An arginine sits on a loop of thymidylate kinase from Clostridia, offering a binder both a positive charge and a set of hydrogen bond donors. It belongs to the site targeted here by a 63-residue minibinder. All the structures and binding outcomes that follow are predictions from a modelled interface, and none is a measurement.

Target sequence: MAGKLIVFEGTDGSGKSTQFKLLCQRLEQEDISFRRLVFPQYQEPSSALLRMYLGGEFGSHPSDVNPYAASTFYAVDRYASWKKVWGDYYRNGGLVLSDRYTTSNAVHQASKLPEDQWEEFFHWLFDFECSKLGLPFPDQVIYLDMPTERAVELLRSREAATHTKGDIHEVDTDYLALCRRTALRAADCLGWHKVPCVDQTGRLRSTEEIHQDIWAMVAQIIK

Starting binder: SKRFYDFLPLLYKITRANPSLYEYVDRLEEEYEENREEYEEDEELLEDLMEEAHEYINNRFER

Predicted structure:
């Protein structure tokens, strides 16, 4: 019986990494076997074209490489990981947790296209990787939905704590907002589970409250 | 350590089109060198440092 693939997504400032680590710790505490994936695999030969792209060898601006081409650089790295690292584990019933996956290209690369082309791009992307390349479609994508204003506040607060002399990391608010819009559209189009990071009054939920929501879902999936 | 200095050139290659990321990687190397004994004696601490760098670049540069 094939395994389970659970993917975490969220914009910068959403608390995704915190929640991913908490889930991993919880699975260890529950003595549940799993494998953790990290993408891209920057230290592997399979990411060579991706590293060239990020390093500006195909142009120094993101728009210098169209979203389809950029997606293929990430896709071949994921394919290599599937064949070399986790494919057999997954096919033998293994639980796999991934921090980012094809899902991140849906969010970031679709943002380069007019909005009326986003759904077509999402379908192409998942057909390419999951139907044609044969990577597994996620059993669940957990999207941490942090309103952009709150994400910006958290990012600025974090940088202020680490840059005492007023060096404030520039936060591209417009891009974060755009990525949230593509992510919410992808969630509706592709069936991602949205986990709200704020309550009904707009107040930040605690890391523990968010973890408990995630755990409840994960426990149902691995049952 | 060999793990850190095998990793570092890959980060510099990724950041050369983005000066703010390059400055981050410079500070990462400084943090490692200023605390070299700690990172060489504690593999988990080194892994945490390298994961932090990986995530920083992913959050800033995936476009």
């Amino acid at each position: 019986m094939a395994g389970k693939l659970i993917v975490f997504e969220g914009t910068d400032g959403s608390g995704k990494s915190t929640q991913f680590k908490l889930l991993c710790q919880r699975l260890e505490q529950e003595d549940i076997s799993f494998r953790r994936l990290v993408f891209p695999q920057y230290q592997e030969p399979s990411s060579a074209l991706l590293r060239m792209y990020l390093g500006g060898e195909f142009g120094s601006h993101p728009s210098d490489v169209n979203p389809y081409a950029a997606s293929t650089f990430y896709a071949v790295d994921r394919y290599a990981s599937w064949k070399k690292v986790w494919g057999d584990y997954y096919r033998n019933g293994g639980l796999v947790l991934s921090d980012r996956y094809t899902t991140s290209n849906a969010v970031h690369q679709a943002s380069k296209l007019p909005e009326d082309q986003w759904e077509e791009f999402f379908h192409w992307l998942f057909d390419f990787e999951c139907s044609k390349l044969g990577l597994p479609f996620p059993d669940q994508v957990i999207y941490l939905d942090m309103p952009t204003e709150r994400a910006v506040e958290l990012l600025r607060s974090r940088e202020a704590a680490t840059h005492t002399k007023g060096d404030i990391h520039e936060v591209d608010t417009d891009y974060l907002a755009l990525c949230r819009r593509t992510a919410l559209r992808a969630a509706d189009c592709l069936g991602w589970h949205k986990v709200p990071c704020v309550d009904q009054t707009g107040r930040l939920r605690s890391t523990e409250e968010i973890h408990q929501d995630i755990w409840a879902m994960v426990a149902q999936i691995i049952k | 350590s060999k793990r850190f200095y095998d990793f570092l050139p890959l980060l510099y290659k990724i950041t050369r089109a983005n000066p703010s990321l390059y400055e981050y990687v410079d500070r990462l190397e400084e943090e490692y060198e200023e605390n070299r004994e700690e990172y060489e004696e504690d593999e988990e601490l080194l892994e945490d440092l390298m994961e932090e760098a990986h995530e920083y670049i992913n959050n800033r540069f995936e476009r």

That arginine is the target's Arg100. In the starting model it hydrogen bonds with Asn59 on the binder's third helix and forms a salt bridge with Glu62 in the binder's tail. The binder's first helix lays Phe7, Leu10 and Ile14 across a target patch made of Tyr42, Gln43, Arg51 and Leu54. Each step below edits the best design so far, called the baseline, and is compared with it.

The first step pairs Ile14 to Leu with Asn59 to Tyr, and is predicted to be tolerated. Leu14 keeps contact with the target's Leu54 but lets go of Tyr42 and Arg51. Tyr59 trades the hydrogen bond to target Arg100 for one to the backbone of Gly10, resting against Thr11, Asp12 and Arg100. Gains and losses may cancel, and the baseline stays as it is.

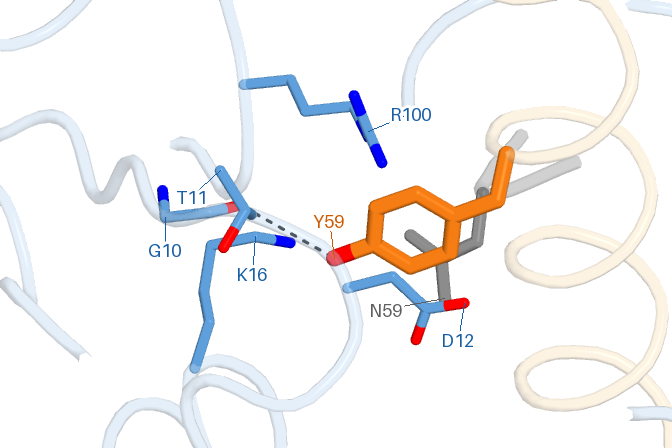
Asn59 to Tyr, with the old side chain in gray, the new one in orange, and target residues Gly10, Thr11, Asp12, Lys16 and Arg100 in blue. The close-ups each come from a single predicted structure, whose polar contacts are dashed; only those that persist from model to model count as bonds in the text.

Ala17 to Gln, in the loop after the first helix, is predicted to be harmless. Alanine only grazes the target's Leu54, Gly55 and Gly56, and glutamine is just as loosely placed by Gly55, Gly56 and Ser60. The longer side chain finds no firm partner and is not kept.

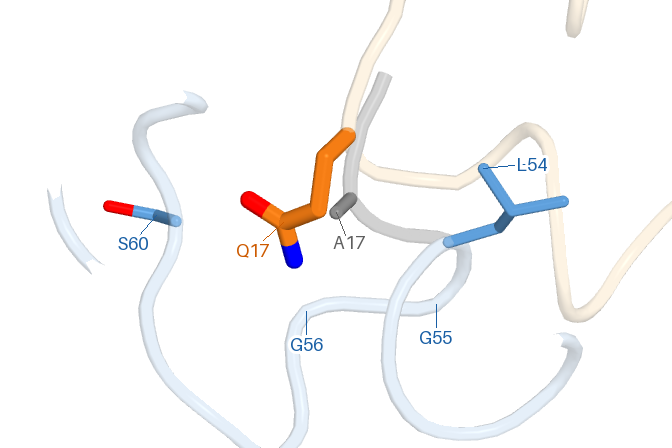
Ala17 to Gln beside target residues Leu54, Gly55, Gly56 and Ser60.

The calculation is indifferent to Ile14 to Met. Methionine lies against the target's Arg51 and Leu54 but misses Tyr42, while binder Asn18 and Arg63 pick up hydrogen bonds. This first-helix position seems to accept several hydrophobic shapes. Isoleucine stays.

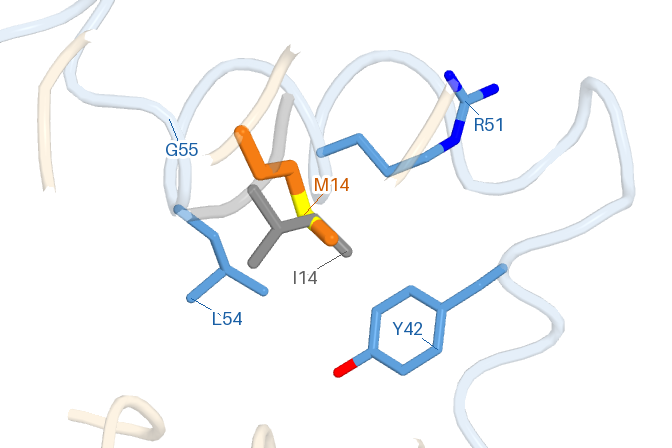
Ile14 to Met among target residues Tyr42, Arg51, Leu54 and Gly55.

Leu10 to Val, one turn earlier on that helix, is predicted to be advantageous. Leucine touches the target's Gln43 and Arg51, whereas valine meets Tyr42. A compact side chain that branches near the backbone may suit this aromatic neighbor better. Farther away, binder Tyr24 gains contact with target Thr164, binder Glu31 and Leu49 reach target His163, and binder Glu51 loses its salt bridge to target Arg36. Val10 joins the baseline.

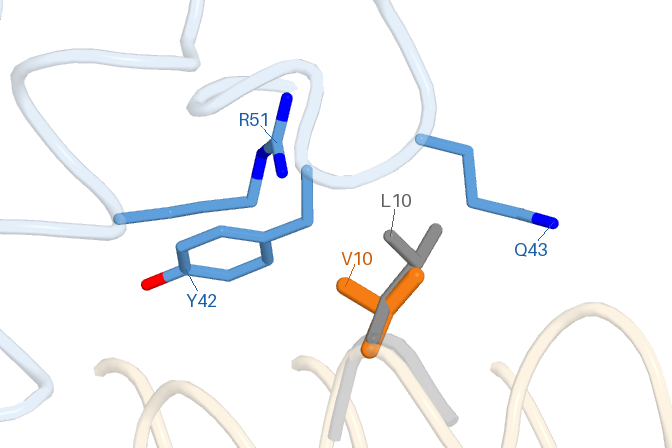
Leu10 to Val with target residues Tyr42, Gln43 and Arg51.

On the second helix, Arg27 to Asn together with Leu28 to Ile is predicted to be harmful. Arg27 leans on the target's Thr164, hydrogen bonds to the backbone of Lys165 and forms a salt bridge with Asp167. The short, neutral asparagine merely brushes Lys165. Binder position 28 goes from a faint touch on Thr164 to no lasting contact. Losing arginine's reach and charge is a plausible cause, though neither edit is tested alone. Both are dropped.

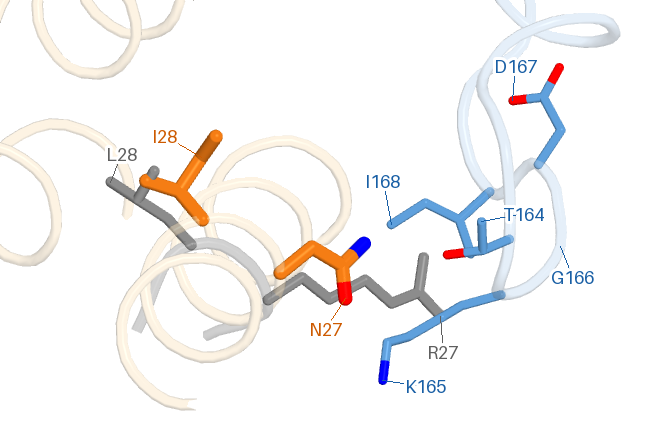
Arg27 to Asn and Leu28 to Ile beside the target stretch from Thr164 to Ile168.

Tyr24 to Gln with Arg60 to Asn is disfavored by the calculation. In the baseline, Tyr24 rests on target Thr164, while Arg60 forms salt bridges with the target's Asp12 and Glu159, touches His169 and sits near the like charge of Arg158. The edited binder cannot be placed reliably, so there are no new contacts to explain the result or divide the blame. The baseline holds.

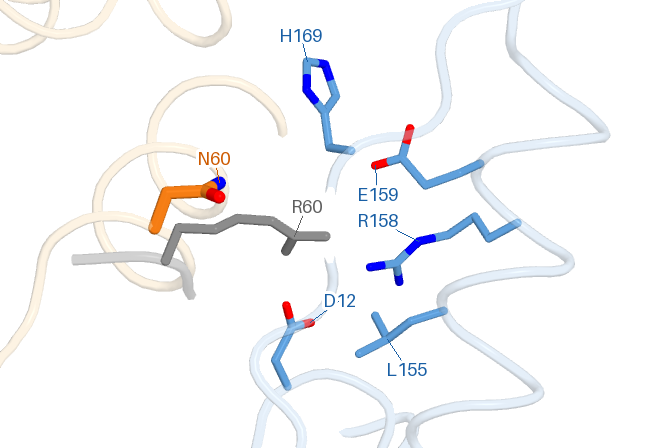
Arg60 to Asn with target residues Asp12, Leu155, Arg158, Glu159 and His169.

Combining Tyr24 to Leu with Arg27 to Glu is predicted to be severely damaging. The model again finds no trustworthy arrangement, leaving only the old contacts as clues. Glutamate puts a negative charge where arginine pairs with target Asp167, which could turn attraction into repulsion, and leucine removes the ring that meets target Thr164. Either could contribute, and neither is kept.

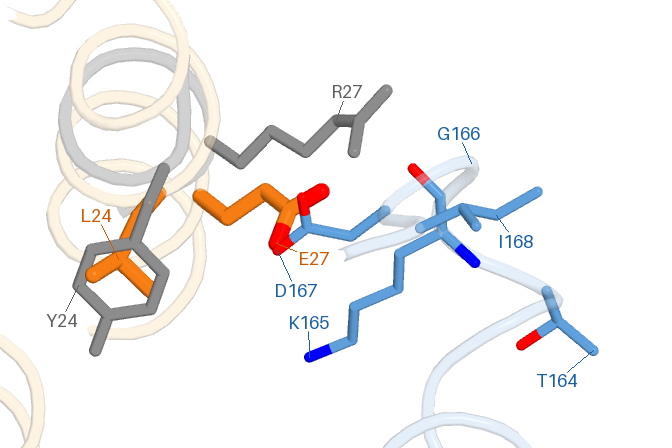
Tyr24 to Leu and Arg27 to Glu beside target residues Thr164 through Ile168.

Tyr39 to Ile, farther along the second helix, is predicted to be tolerated. Tyrosine hardly reaches the target's His163, and isoleucine has no steady partner. The contacts that binder Tyr24, Glu31 and Leu49 gained alongside Val10 disappear too, which suggests that they contribute little. The baseline keeps Tyr39.

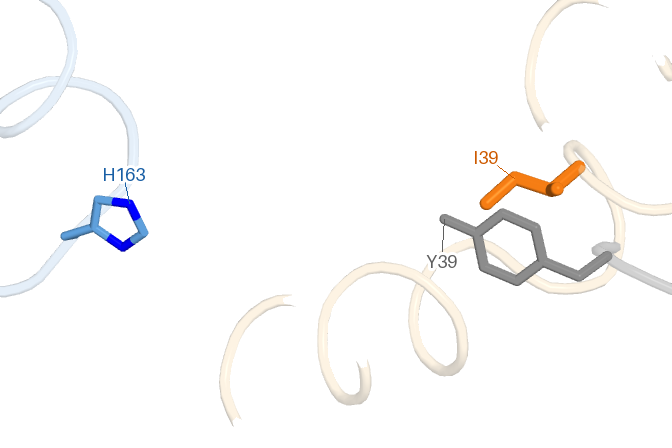
Tyr39 to Ile near target His163.

Back on the first helix, Lys13 to Gln is predicted to be highly advantageous. Lysine holds its positive charge close to the target's Arg51, whereas neutral glutamine hydrogen bonds to that arginine and nestles against it. Replacing a repulsion with an attraction probably explains the gain, which comes even as binder Glu52 and Arg63 give up contacts. Gln13 is carried forward with Val10.

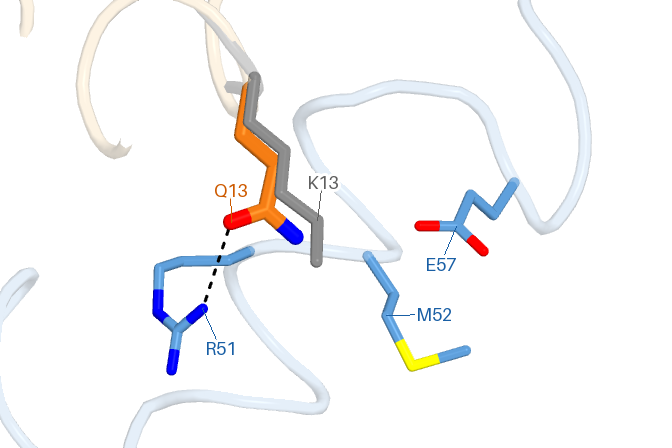
Lys13 to Gln with target residues Arg51, Met52 and Glu57.

In the tail, Glu62 to Tyr plus Arg63 to Tyr is predicted to be harmless. Position 62 loses its backbone hydrogen bonds to the target's His108 and Tyr175, though it still touches Tyr175. Position 63 keeps its backbone bonds to target Tyr53 and Gln109, and exchanges contact with Pro62 for Tyr74, Arg100, Ser104 and His108. The new aromatic packing may only offset what is lost. Neither edit is adopted.

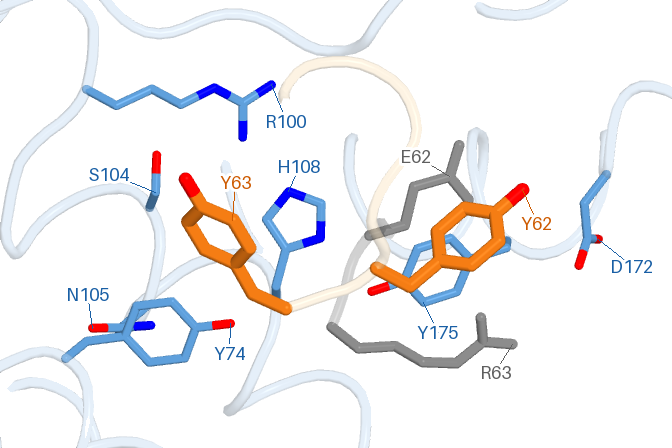
Glu62 to Tyr and Arg63 to Tyr among target residues including Tyr74, Arg100, His108 and Tyr175.

Asn59 to Lys with Arg63 to Tyr leaves the prediction about level. Lysine gives up asparagine's contacts with target Asp12 and Arg100 and lands near the positive Arg158, while binder Arg60 loses its salt bridges. Tyr63 again settles among the target's Tyr74, Arg100, Ser104 and His108, now reaching Pro40 too, which may compensate. The baseline is unchanged.

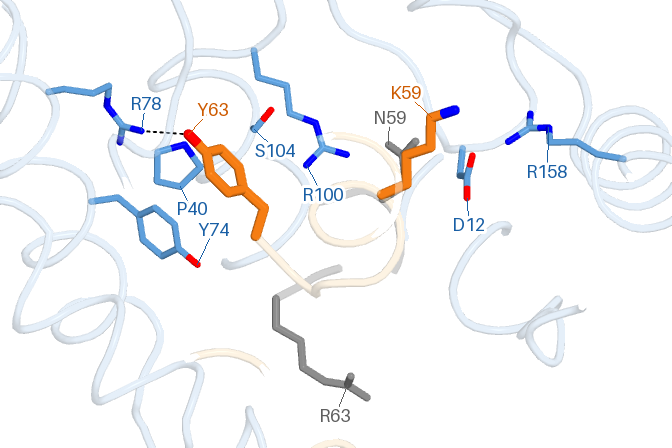
Asn59 to Lys and Arg63 to Tyr with target residues including Asp12, Tyr74, Arg100 and Arg158.

Arg60 to Gln, on the third helix, is predicted to be tolerated. Glutamine forfeits the salt bridges to the target's Asp12 and Glu159, but escapes the like charge of Arg158 and rests against His169. A positive charge therefore looks dispensable here, so its loss alone is unlikely to explain the earlier result for Tyr24 to Gln with Arg60 to Asn. Arg60 remains.

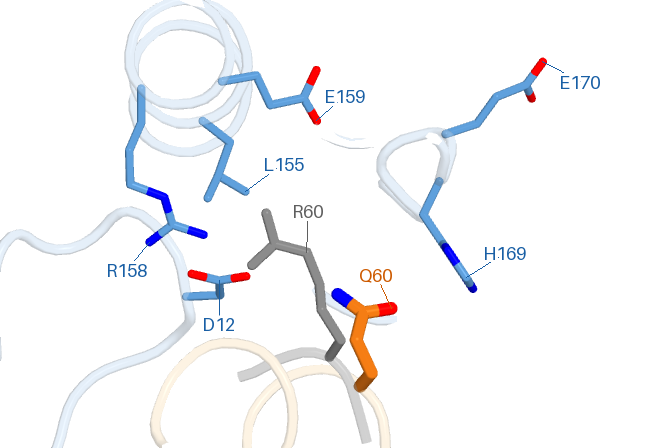
Arg60 to Gln with target residues including Asp12, Arg158, Glu159 and His169.

The calculation neither favors nor disfavors Ser20 to Glu. Serine, early in the second helix, just skims the target's Glu170, and the longer glutamate lies against His169. That contact comes without a new salt bridge and seems to add little, so serine stays.

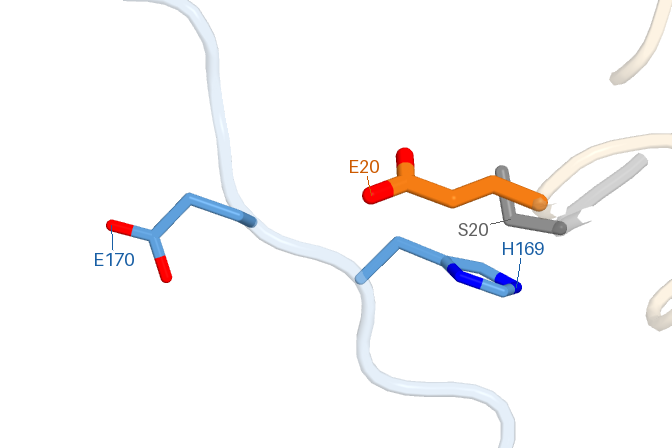
Ser20 to Glu beside target residues His169 and Glu170.

Val10 to Ile is predicted to be harmless. Isoleucine keeps the contact with target Tyr42 and extends to Gln43. It shares valine's branching near the backbone, consistent with the idea that this shape suits the spot, but its extra carbon brings no clear benefit. The baseline retains valine.

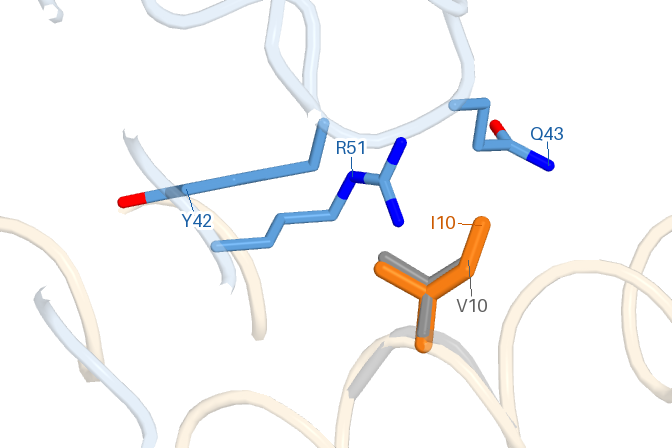
Val10 to Ile with target residues Tyr42, Gln43 and Arg51.

Asn58 to Thr with Phe61 to Leu, both on the third helix, is strongly favored by the calculation. Threonine keeps asparagine's hydrogen bond to the target's Tyr42, drops the one to the backbone of Phe39 and gains contact with Arg100. Leucine sits against target Leu54, as phenylalanine does. Elsewhere, binder Val10 reaches target Gln43, and binder Arg63 adds a backbone hydrogen bond to target Lys112 and regains a salt bridge with Asp172. The more compact pair may let the helix and tail settle better, but the credit cannot be split between them. Both edits are kept.

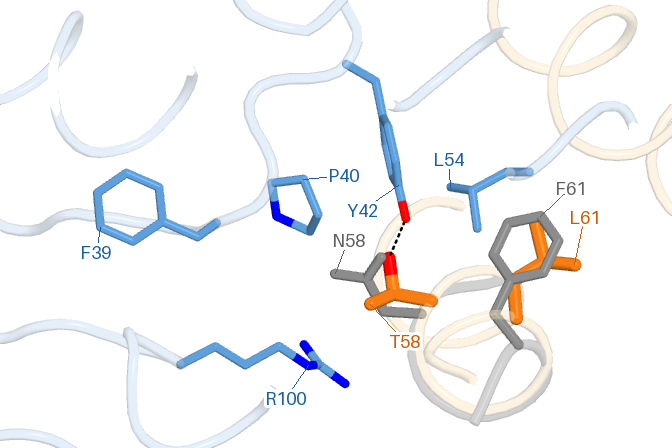
Asn58 to Thr and Phe61 to Leu among target residues Phe39, Pro40, Tyr42, Leu54 and Arg100.

The best design of the series thus carries Leu10 to Val, Lys13 to Gln, Asn58 to Thr and Phe61 to Leu. It is predicted to be far better than the start, and its interface is modelled with confidence.

Final binder: SKRFYDFLPVLYQITRANPSLYEYVDRLEEEYEENREEYEEDEELLEDLMEEAHEYITNRLER

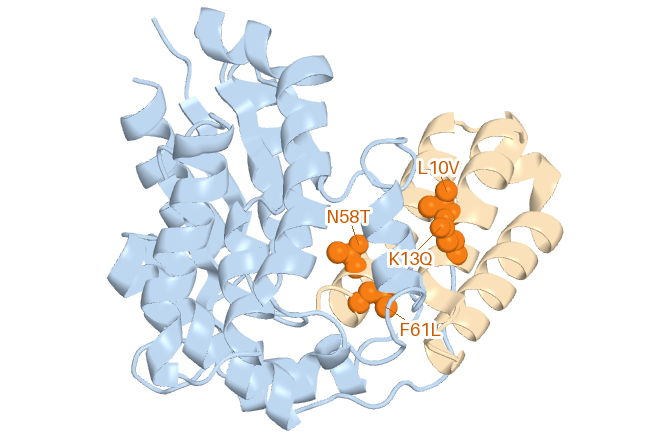
The whole final complex, with the target in pale blue, the binder in pale orange and the side chains that differ from the start as orange spheres.

For the target patch of Tyr42, Gln43, Arg51 and Leu54, the predictions favor a mostly hydrophobic face on the binder's first helix. That means valine or isoleucine over leucine at position 10, and a medium-sized hydrophobic residue at 14. At position 13 they strongly favor glutamine, a neutral hydrogen bond partner for target Arg51.

Around target Arg100 and Leu54, they favor binder Thr58 and Leu61 as a pair, one small and polar, the other aliphatic. In the final model the binder's acidic Glu55 and Glu62 form salt bridges with Arg100, and the tail's backbone hydrogen bonds to the target's Tyr53, His108, Gln109 and Lys112. Binder positions 59, 60, 62 and 63 can accept other side chains, although mostly in paired edits, and the edits at 17, 20 and 39 make little difference.

The predictions argue against lysine at binder position 13, next to target Arg51. They also favor leaving Tyr24 and Arg27 in place opposite the target's Thr164 to Asp167 loop. Neither is edited alone, but every variant that replaces either is disfavored, most of all the one that removes the tyrosine and reverses the arginine's charge.